The target is a protein-tyrosine-phosphatase from Thermotogae.

Target sequence: MSEYLDVHNHILFGVDDGIKTIEESIETLKKYKENGIDTIFLTPHVEHPTVKTDINKIKENFEILKDATKDLNINLFLGSELYLQTNKKQQFIPLKDWFILIELPTTLYPMYLLDRIFDLQLEGYEVILAHVERYPWLLDNEKLIDKLKTMNVYFQMNLESLHEKNYYIKNDLIDFIATDYHGKKRKPLDLSLFKKFDYIVEKSKKILKL

Starting minibinder: QPSIENLTDEQFLRAAPLAQIAKPAQRERKIRRRAERAANGEDDDDDDEDLPLTDRTYPQILAEVLQ

The predicted pose of the binder on its target:
Amino acid sequence: MSEYLDVHNHILFGVDDGIKTIEESIETLKKYKENGIDTIFLTPHVEHPTVKTDINKIKENFEILKDATKDLNINLFLGSELYLQTNKKQQFIPLKDWFILIELPTTLYPMYLLDRIFDLQLEGYEVILAHVERYPWLLDNEKLIDKLKTMNVYFQMNLESLHEKNYYIKNDLIDFIATDYHGKKRKPLDLSLFKKFDYIVEKSKKILKL
Amino acid sequence: QPSIENLTDEQFLRAAPLAQIAKPAQRERKIRRRAERAANGEDDDDDDEDLPLTDRTYPQILAEVLQ
């Protein structure tokens, strides 16, 4: 009985640019359960420059969804996806108390990156860098990748980008695989990829102590 | 102001482990403070703001690396 986990999605209804209705959230979580994904961290956007969200509403809708799915026999947790900026007082919801999923600008290297990561780590957090495959400025910079790994930064890759020949996969740099699912869809998820890359799932479970 | 972004490779290798050392201590301090506030019936939301880093600040840590 392998249990899979998803640490990056926008399944929580009515809070960000992801799923809008509780009915779609429930349907999605049932599909996850049917595919063996029974530990889910809901990670709505926070502090995003264009997707405005409210942490109190996020917490309210999480409690509603958690109650509505209590008989689904899933482990449902609340976190957030923080759009990392220079402001040291950004608000976020950690995954399992001490993990933070961060996303970054995709077009240019954010000159604040290492300082903000170091500052978060001094505050007690473990840092997970979301969808690392989306940053061309990272892929082209093996020295920066080495620095981030030396700092003990975890890398997350989206399911849709997984293949054996990917640079991050070939070099064993990925610590989490996740869906980044936003609902309604033009591209259905291939949730069987969790099984295909289950050696990464086992790595993720050790990091999270699950 | 010192910055991790501006360190030499040698300085970076000295700085990076310090965050790993500081992490568990800061967690213990925050956990203890949250427990004290809960025992006193206080609201947790205001408590973590301005909590100092361990016994050394970010500028102090970087200053040691730059010596």

All structures and binding effects described here are computed predictions, not experimental measurements.

The first variant, Arg27Ile in the binder's first helix, has lower predicted affinity than the starting design. Arginine lies against target Trp98, hydrogen-bonds to the backbone of target Gly124 and forms a salt bridge with target Glu126. Isoleucine keeps only the Trp98 contact, and binder Lys23, Gln26 and Lys30 lose contacts too. A short, nonpolar side chain apparently cannot serve this polar site. The starting design remains the template, meaning the best design so far, on which the next variant is built.

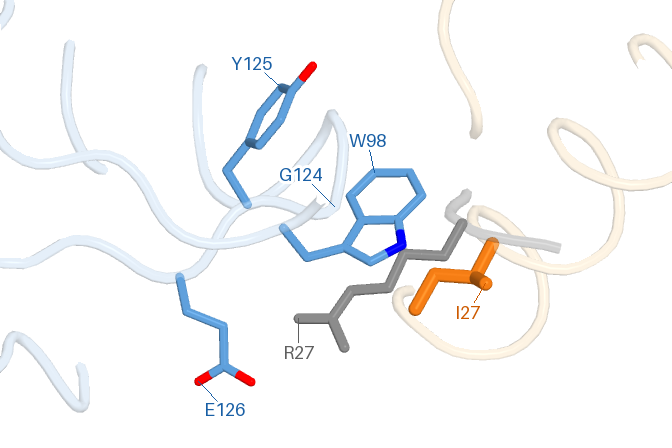
Arg27Ile near target Trp98, Gly124 and Glu126, with the old side chain in gray, the new one in orange and target residues in blue. Each close-up shows one of several predicted models, with close polar atoms joined by dashes; the discussion ignores those that don't recur across predictions.

Glu5Leu, in the binder's N-terminal loop, is predicted to destabilize the complex. Glutamate hydrogen-bonds to target Tyr109 and to the backbone of target Leu113 and Leu114. Leucine rests against target Leu114 and Asp115, but its side chain cannot make hydrogen bonds, which probably accounts for the loss.

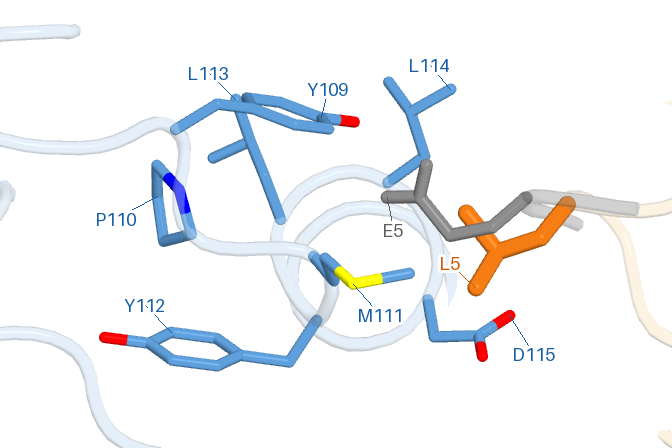
Glu5Leu beside the target stretch from Tyr109 to Asp115.

Phe12Trp, in the first helix, is predicted to be harmful. Phenylalanine sits against target Lys147, Thr150 and Met151, whereas tryptophan loses Thr150. The larger ring seems to fit this patch less well despite its extra surface.

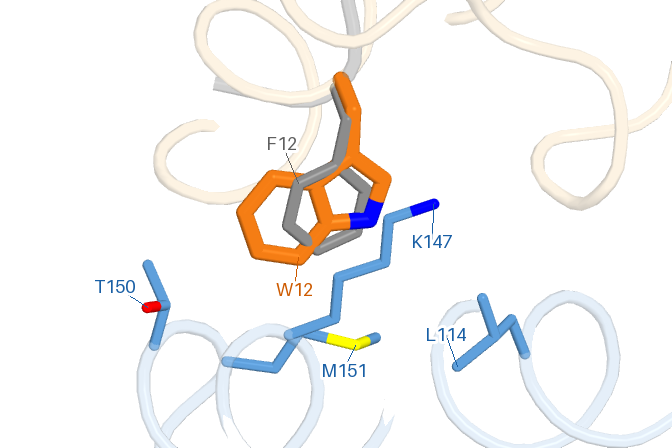
Phe12Trp with target Leu114, Lys147, Thr150 and Met151.

With Glu5Leu/Gln26Ser/Arg34Lys, predicted affinity is lower. Binder Leu5 again gives up the glutamate's hydrogen bonds. In the first helix, Ser26 keeps the contact with target Glu123 and adds a hydrogen bond to the backbone of target Leu122, while Lys34 loses the arginine's faint contact with target Trp98. Glu5Leu could explain the result by itself, so this says little about the other two changes.

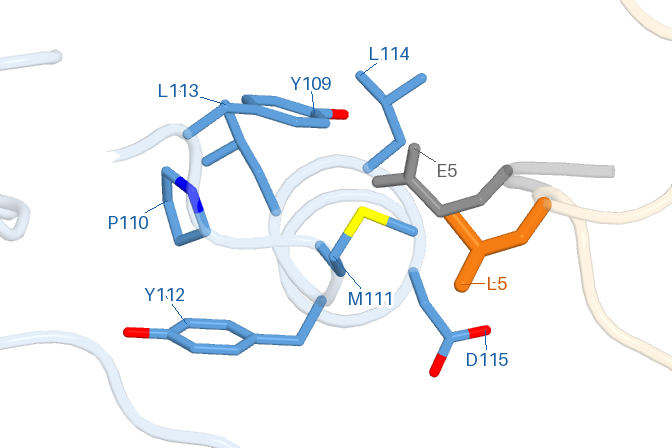
The Glu5Leu change of this variant, with target Tyr109, Leu113, Leu114 and Asp115.

Leu13His/Ala16Asn/Arg27Asn is predicted to destabilize the complex severely. No reliable binding pose emerges, so the new contacts are unknown. In the template, binder Leu13 grazes target Thr150, and binder Ala16 grazes target Phe118, Thr150 and Met151. Polar replacements may suit that mostly nonpolar surface poorly, and asparagine may be too short to replace binder Arg27, but these first-helix changes cannot be separated.

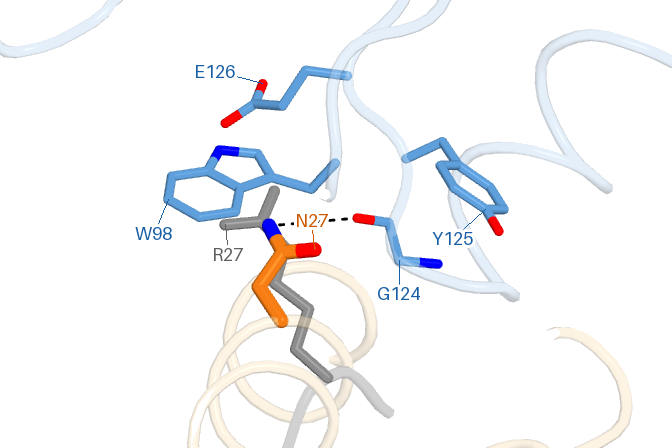
Arg27Asn with target Trp98, Gly124, Tyr125 and Glu126.

For Lys30Tyr/Arg34Ile/Tyr58Leu, predicted affinity is far lower, and again the binder cannot be placed with any certainty. In the template, binder Lys30 touches target Trp98 and forms a salt bridge with target Glu123. Tyr58, in the binder's second helix, hydrogen-bonds to target Asp115 and covers target Phe118 and Leu122. The replacements remove two positive charges and the hydroxyl at position 58, plausibly a poor trade against an acidic surface, though no single change can be blamed.

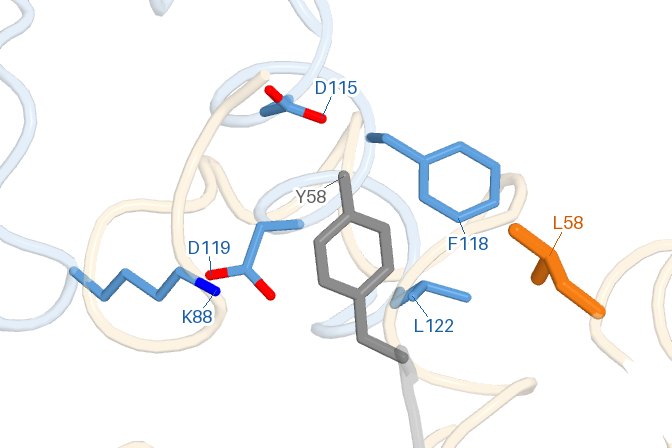
Tyr58Leu, with the variant laid onto the template's pose, near target Asp115, Phe118, Asp119 and Leu122.

Arg27Gln is predicted to be harmless, though with no gain it is not kept. Glutamine loses the salt bridge to target Glu126 but preserves the contact with target Trp98 and the hydrogen bond to the target's Gly124 backbone. Set beside the isoleucine result, this suggests that reaching that backbone with a hydrogen-bond donor matters more than carrying a positive charge.

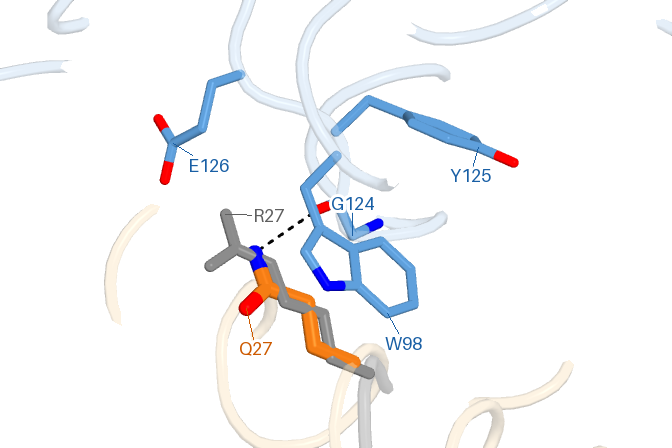
Arg27Gln with target Trp98, Gly124, Tyr125 and Glu126.

Tyr58Arg is predicted to stabilize the complex. Where tyrosine offers a neutral hydrogen bond to target Asp115, arginine forms salt bridges with both Asp115 and its helical neighbor Asp119. It still lies against target Phe118, although it lets go of Leu122. Elsewhere, binder Gln20 gains a hydrogen bond to target Gln121, and binder Lys30 loses its salt bridge. The likely benefit is a positive group set between two carboxylates one helical turn apart. This variant becomes the template.

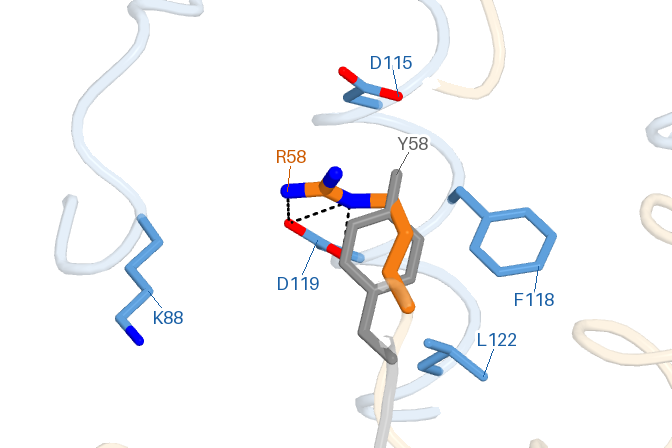
Tyr58Arg with target Asp115, Phe118, Asp119 and Leu122.

Asp47Glu leaves predicted affinity essentially unchanged. The position lies in the acidic loop between the binder's helices, and neither side chain makes lasting contact with the target. The change is not carried forward.

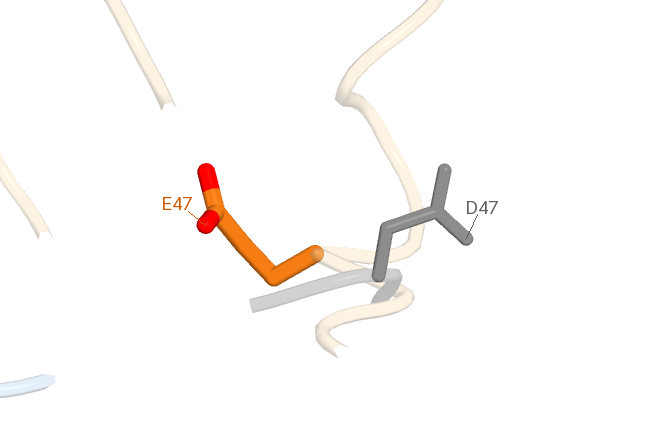
Asp47Glu, with the template laid onto the new pose and no target residue close enough to draw.

Ile4Leu, in the N-terminal loop, is predicted to be neutral. Both residues nestle against target Leu114 and Phe118 and hydrogen-bond through their own backbone to target Asp115. Leucine trades packing against Asp115 for target Met151, and binder Gln20 loses its bond to target Gln121. Either aliphatic shape seems acceptable, and the template keeps isoleucine.

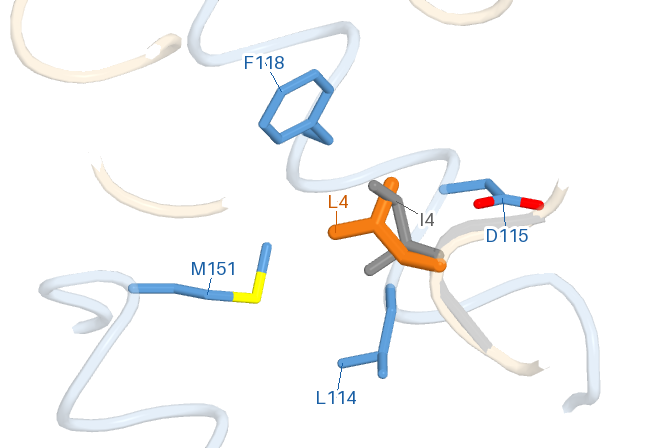
Ile4Leu with target Leu114, Asp115, Phe118 and Met151.

Glu5Leu, now on the Arg58 template, is predicted to be very harmful. Leucine touches target Met111 and Leu114, but the hydrogen bonds to target Tyr109 and the nearby backbone are gone. Target Leu113 and Leu114 sit at the start of a helix, where backbone NH groups typically lack partners and welcome a carboxylate. Nonpolar contact appears to be no substitute for that kind of capping.

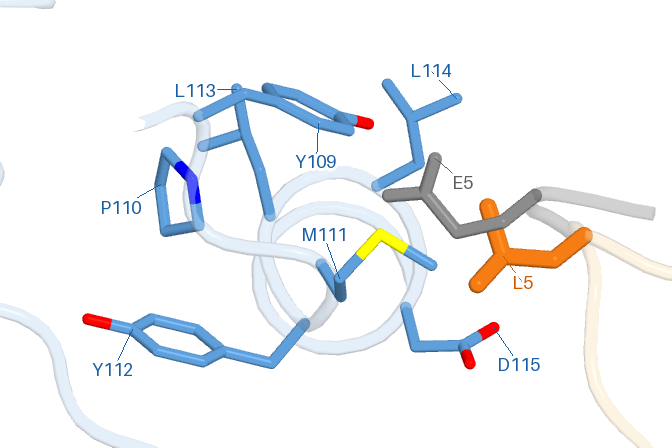
Glu5Leu with target Tyr109, Met111, Leu113 and Leu114.

With Gln26Ser/Asp50Asn/Leu53Asp, predicted affinity is higher. Binder Ser26 gives up the glutamine's contact with target Gly124 and adds a hydrogen bond to the backbone of target Leu122. In the binder's long loop, Asn50 brushes target Lys89, where aspartate made no lasting contact. Binder Asp53 presses more closely on target Glu123 than leucine did, which puts like charges together and would ordinarily be a cost. The serine's bond may contribute, but the contacts do not fully explain the gain, and no change is tested alone. All three enter the template.

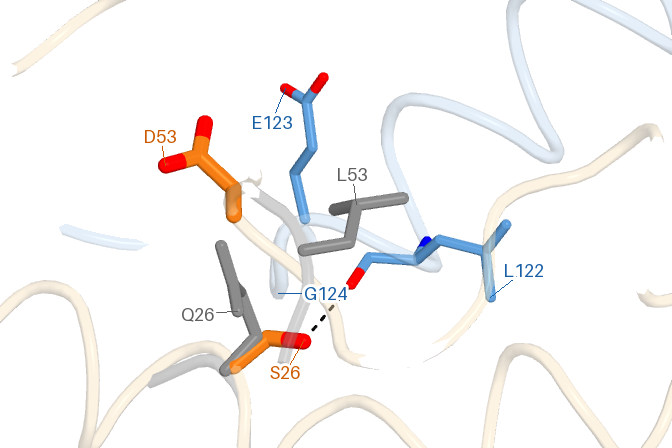
Gln26Ser and Leu53Asp with target Leu122, Glu123 and Gly124.

Phe12His is predicted to destabilize the complex strongly. Histidine stays against target Lys147 and Met151 and even hydrogen-bonds to the Lys147 backbone, but like tryptophan it loses target Thr150. Since a larger ring and a smaller, more polar one both fall short, the patch seems to prefer the size and nonpolar face of phenylalanine.

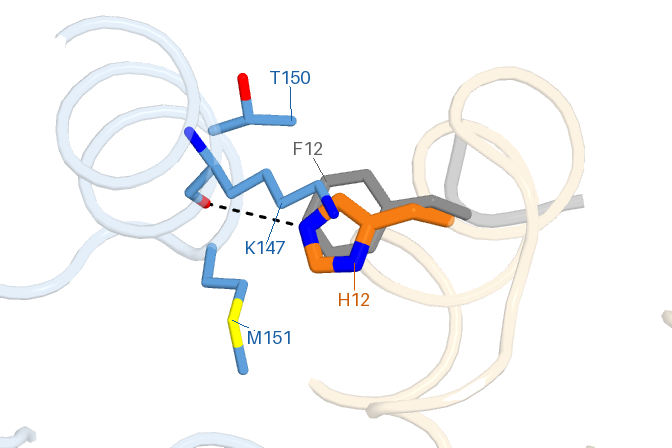
Phe12His with target Lys147, Thr150 and Met151.

Repeated on the current template, Asp47Glu is again predicted to be harmless. Neither residue engages the target in a sustained way, and the charge is the same, so aspartate stays.

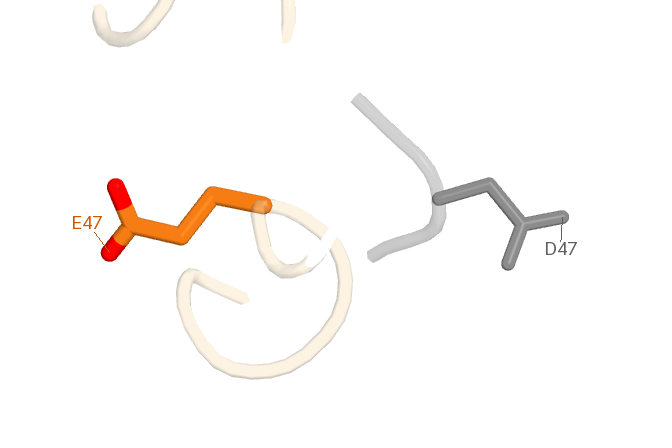
Asp47Glu, with the current template laid onto the new pose and no target residue within drawing distance.

The reversal Arg58Tyr lowers predicted affinity. Tyrosine regains target Leu122, keeps touching target Asp115, Phe118 and Asp119, and hydrogen-bonds to Asp115, but both salt bridges disappear. This supports the idea that charge pairing is worth more here than broader packing. The template keeps Arg58.

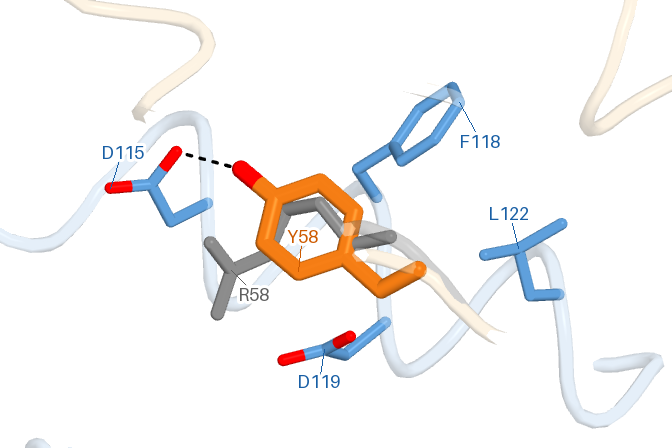
Arg58Tyr with target Asp115, Phe118, Asp119 and Leu122.

Ile4Leu/Arg32Glu/Asp47Glu is predicted to be severely harmful, and it yields no trustworthy model of the complex. Ile4Leu and Asp47Glu are each neutral alone, so suspicion falls on Arg32Glu or on the combination. Binder Arg32, in the first helix, has no persistent target contact, so the interface offers no direct explanation. Reversing its charge might disturb an already acidic binder or increase repulsion from the target, but that is conjecture.

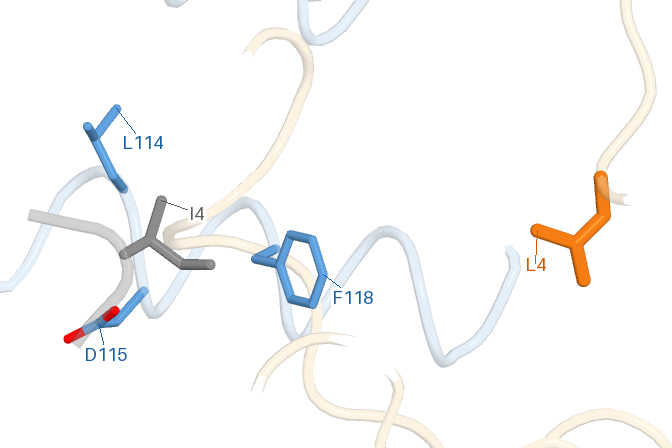
Ile4Leu, with the variant laid onto the template's pose, near target Leu114, Asp115 and Phe118.

Asp46Val/Thr54Ala/Thr57Ile, all in the long loop, makes no appreciable difference to predicted affinity. Binder position 46 stays out of the interface. Ala54 keeps the threonine's contact with target Leu122, adds target Asp119 and Glu123, and hydrogen-bonds to the latter through its backbone. Binder Ile57 settles on Leu122, which threonine only skimmed. Meanwhile, binder Arg58 loses packing against target Phe118 and Asp119, and binder Ile61 leaves Leu122. The gains and losses may simply cancel, and the template is unchanged.

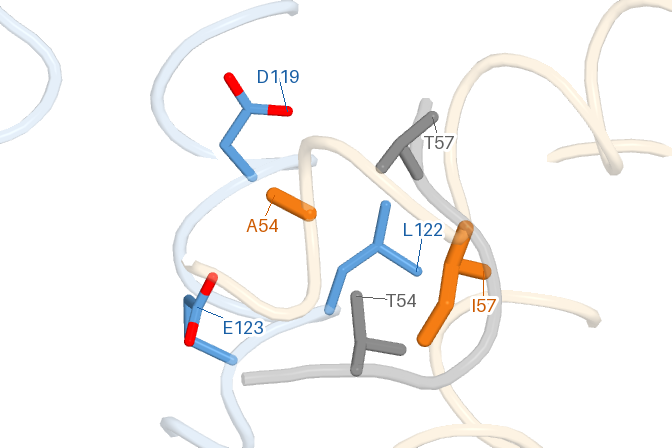
Thr54Ala and Thr57Ile, with the template laid onto the new pose, near target Asp119, Leu122 and Glu123.

The best design overall carries Gln26Ser/Asp50Asn/Leu53Asp/Tyr58Arg. Its predicted affinity is far higher than that of the starting design, and its interface is modelled with confidence.

Final minibinder: QPSIENLTDEQFLRAAPLAQIAKPASRERKIRRRAERAANGEDDDDDDENLPDTDRTRPQILAEVLQ

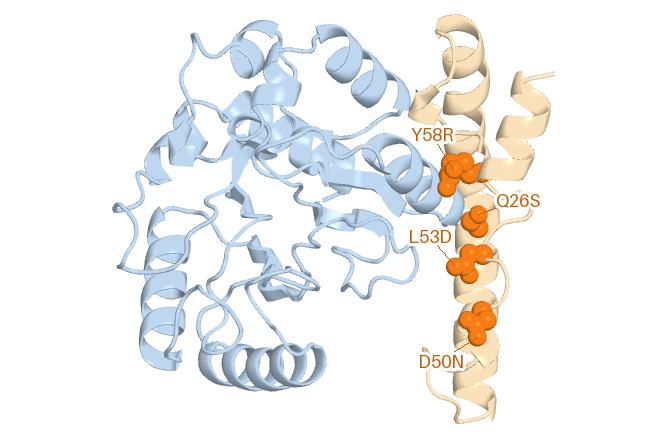
The whole final complex, with the target in pale blue, the binder in pale orange and the side chains that differ from the start as orange spheres.

For this target, the predictions favor a binder with glutamate at position 5 to meet target Tyr109 and the Leu113 and Leu114 backbone, phenylalanine at 12 against target Lys147, Thr150 and Met151, and arginine at 58 to pair with target Asp115 and Asp119. Binder position 27 does best with a long hydrogen-bond donor, arginine or glutamine, that reaches the target's Gly124 backbone. Position 4 accepts isoleucine or leucine against target Leu114 and Phe118. Binder Ser26, Asn50 and Asp53 are favored as a set, while the changes tried at loop positions 46, 47, 54 and 57 bring no gain.

The predictions argue against replacing the hydrogen-bonding side chains at binder positions 5 and 27 with nonpolar ones, swapping Phe12 for tryptophan or histidine, and giving up the positive charge at 58. With less certainty, because the changes come in groups, they also discourage polar residues at 13 and 16 and the loss of positive charges at 30, 32 and 34.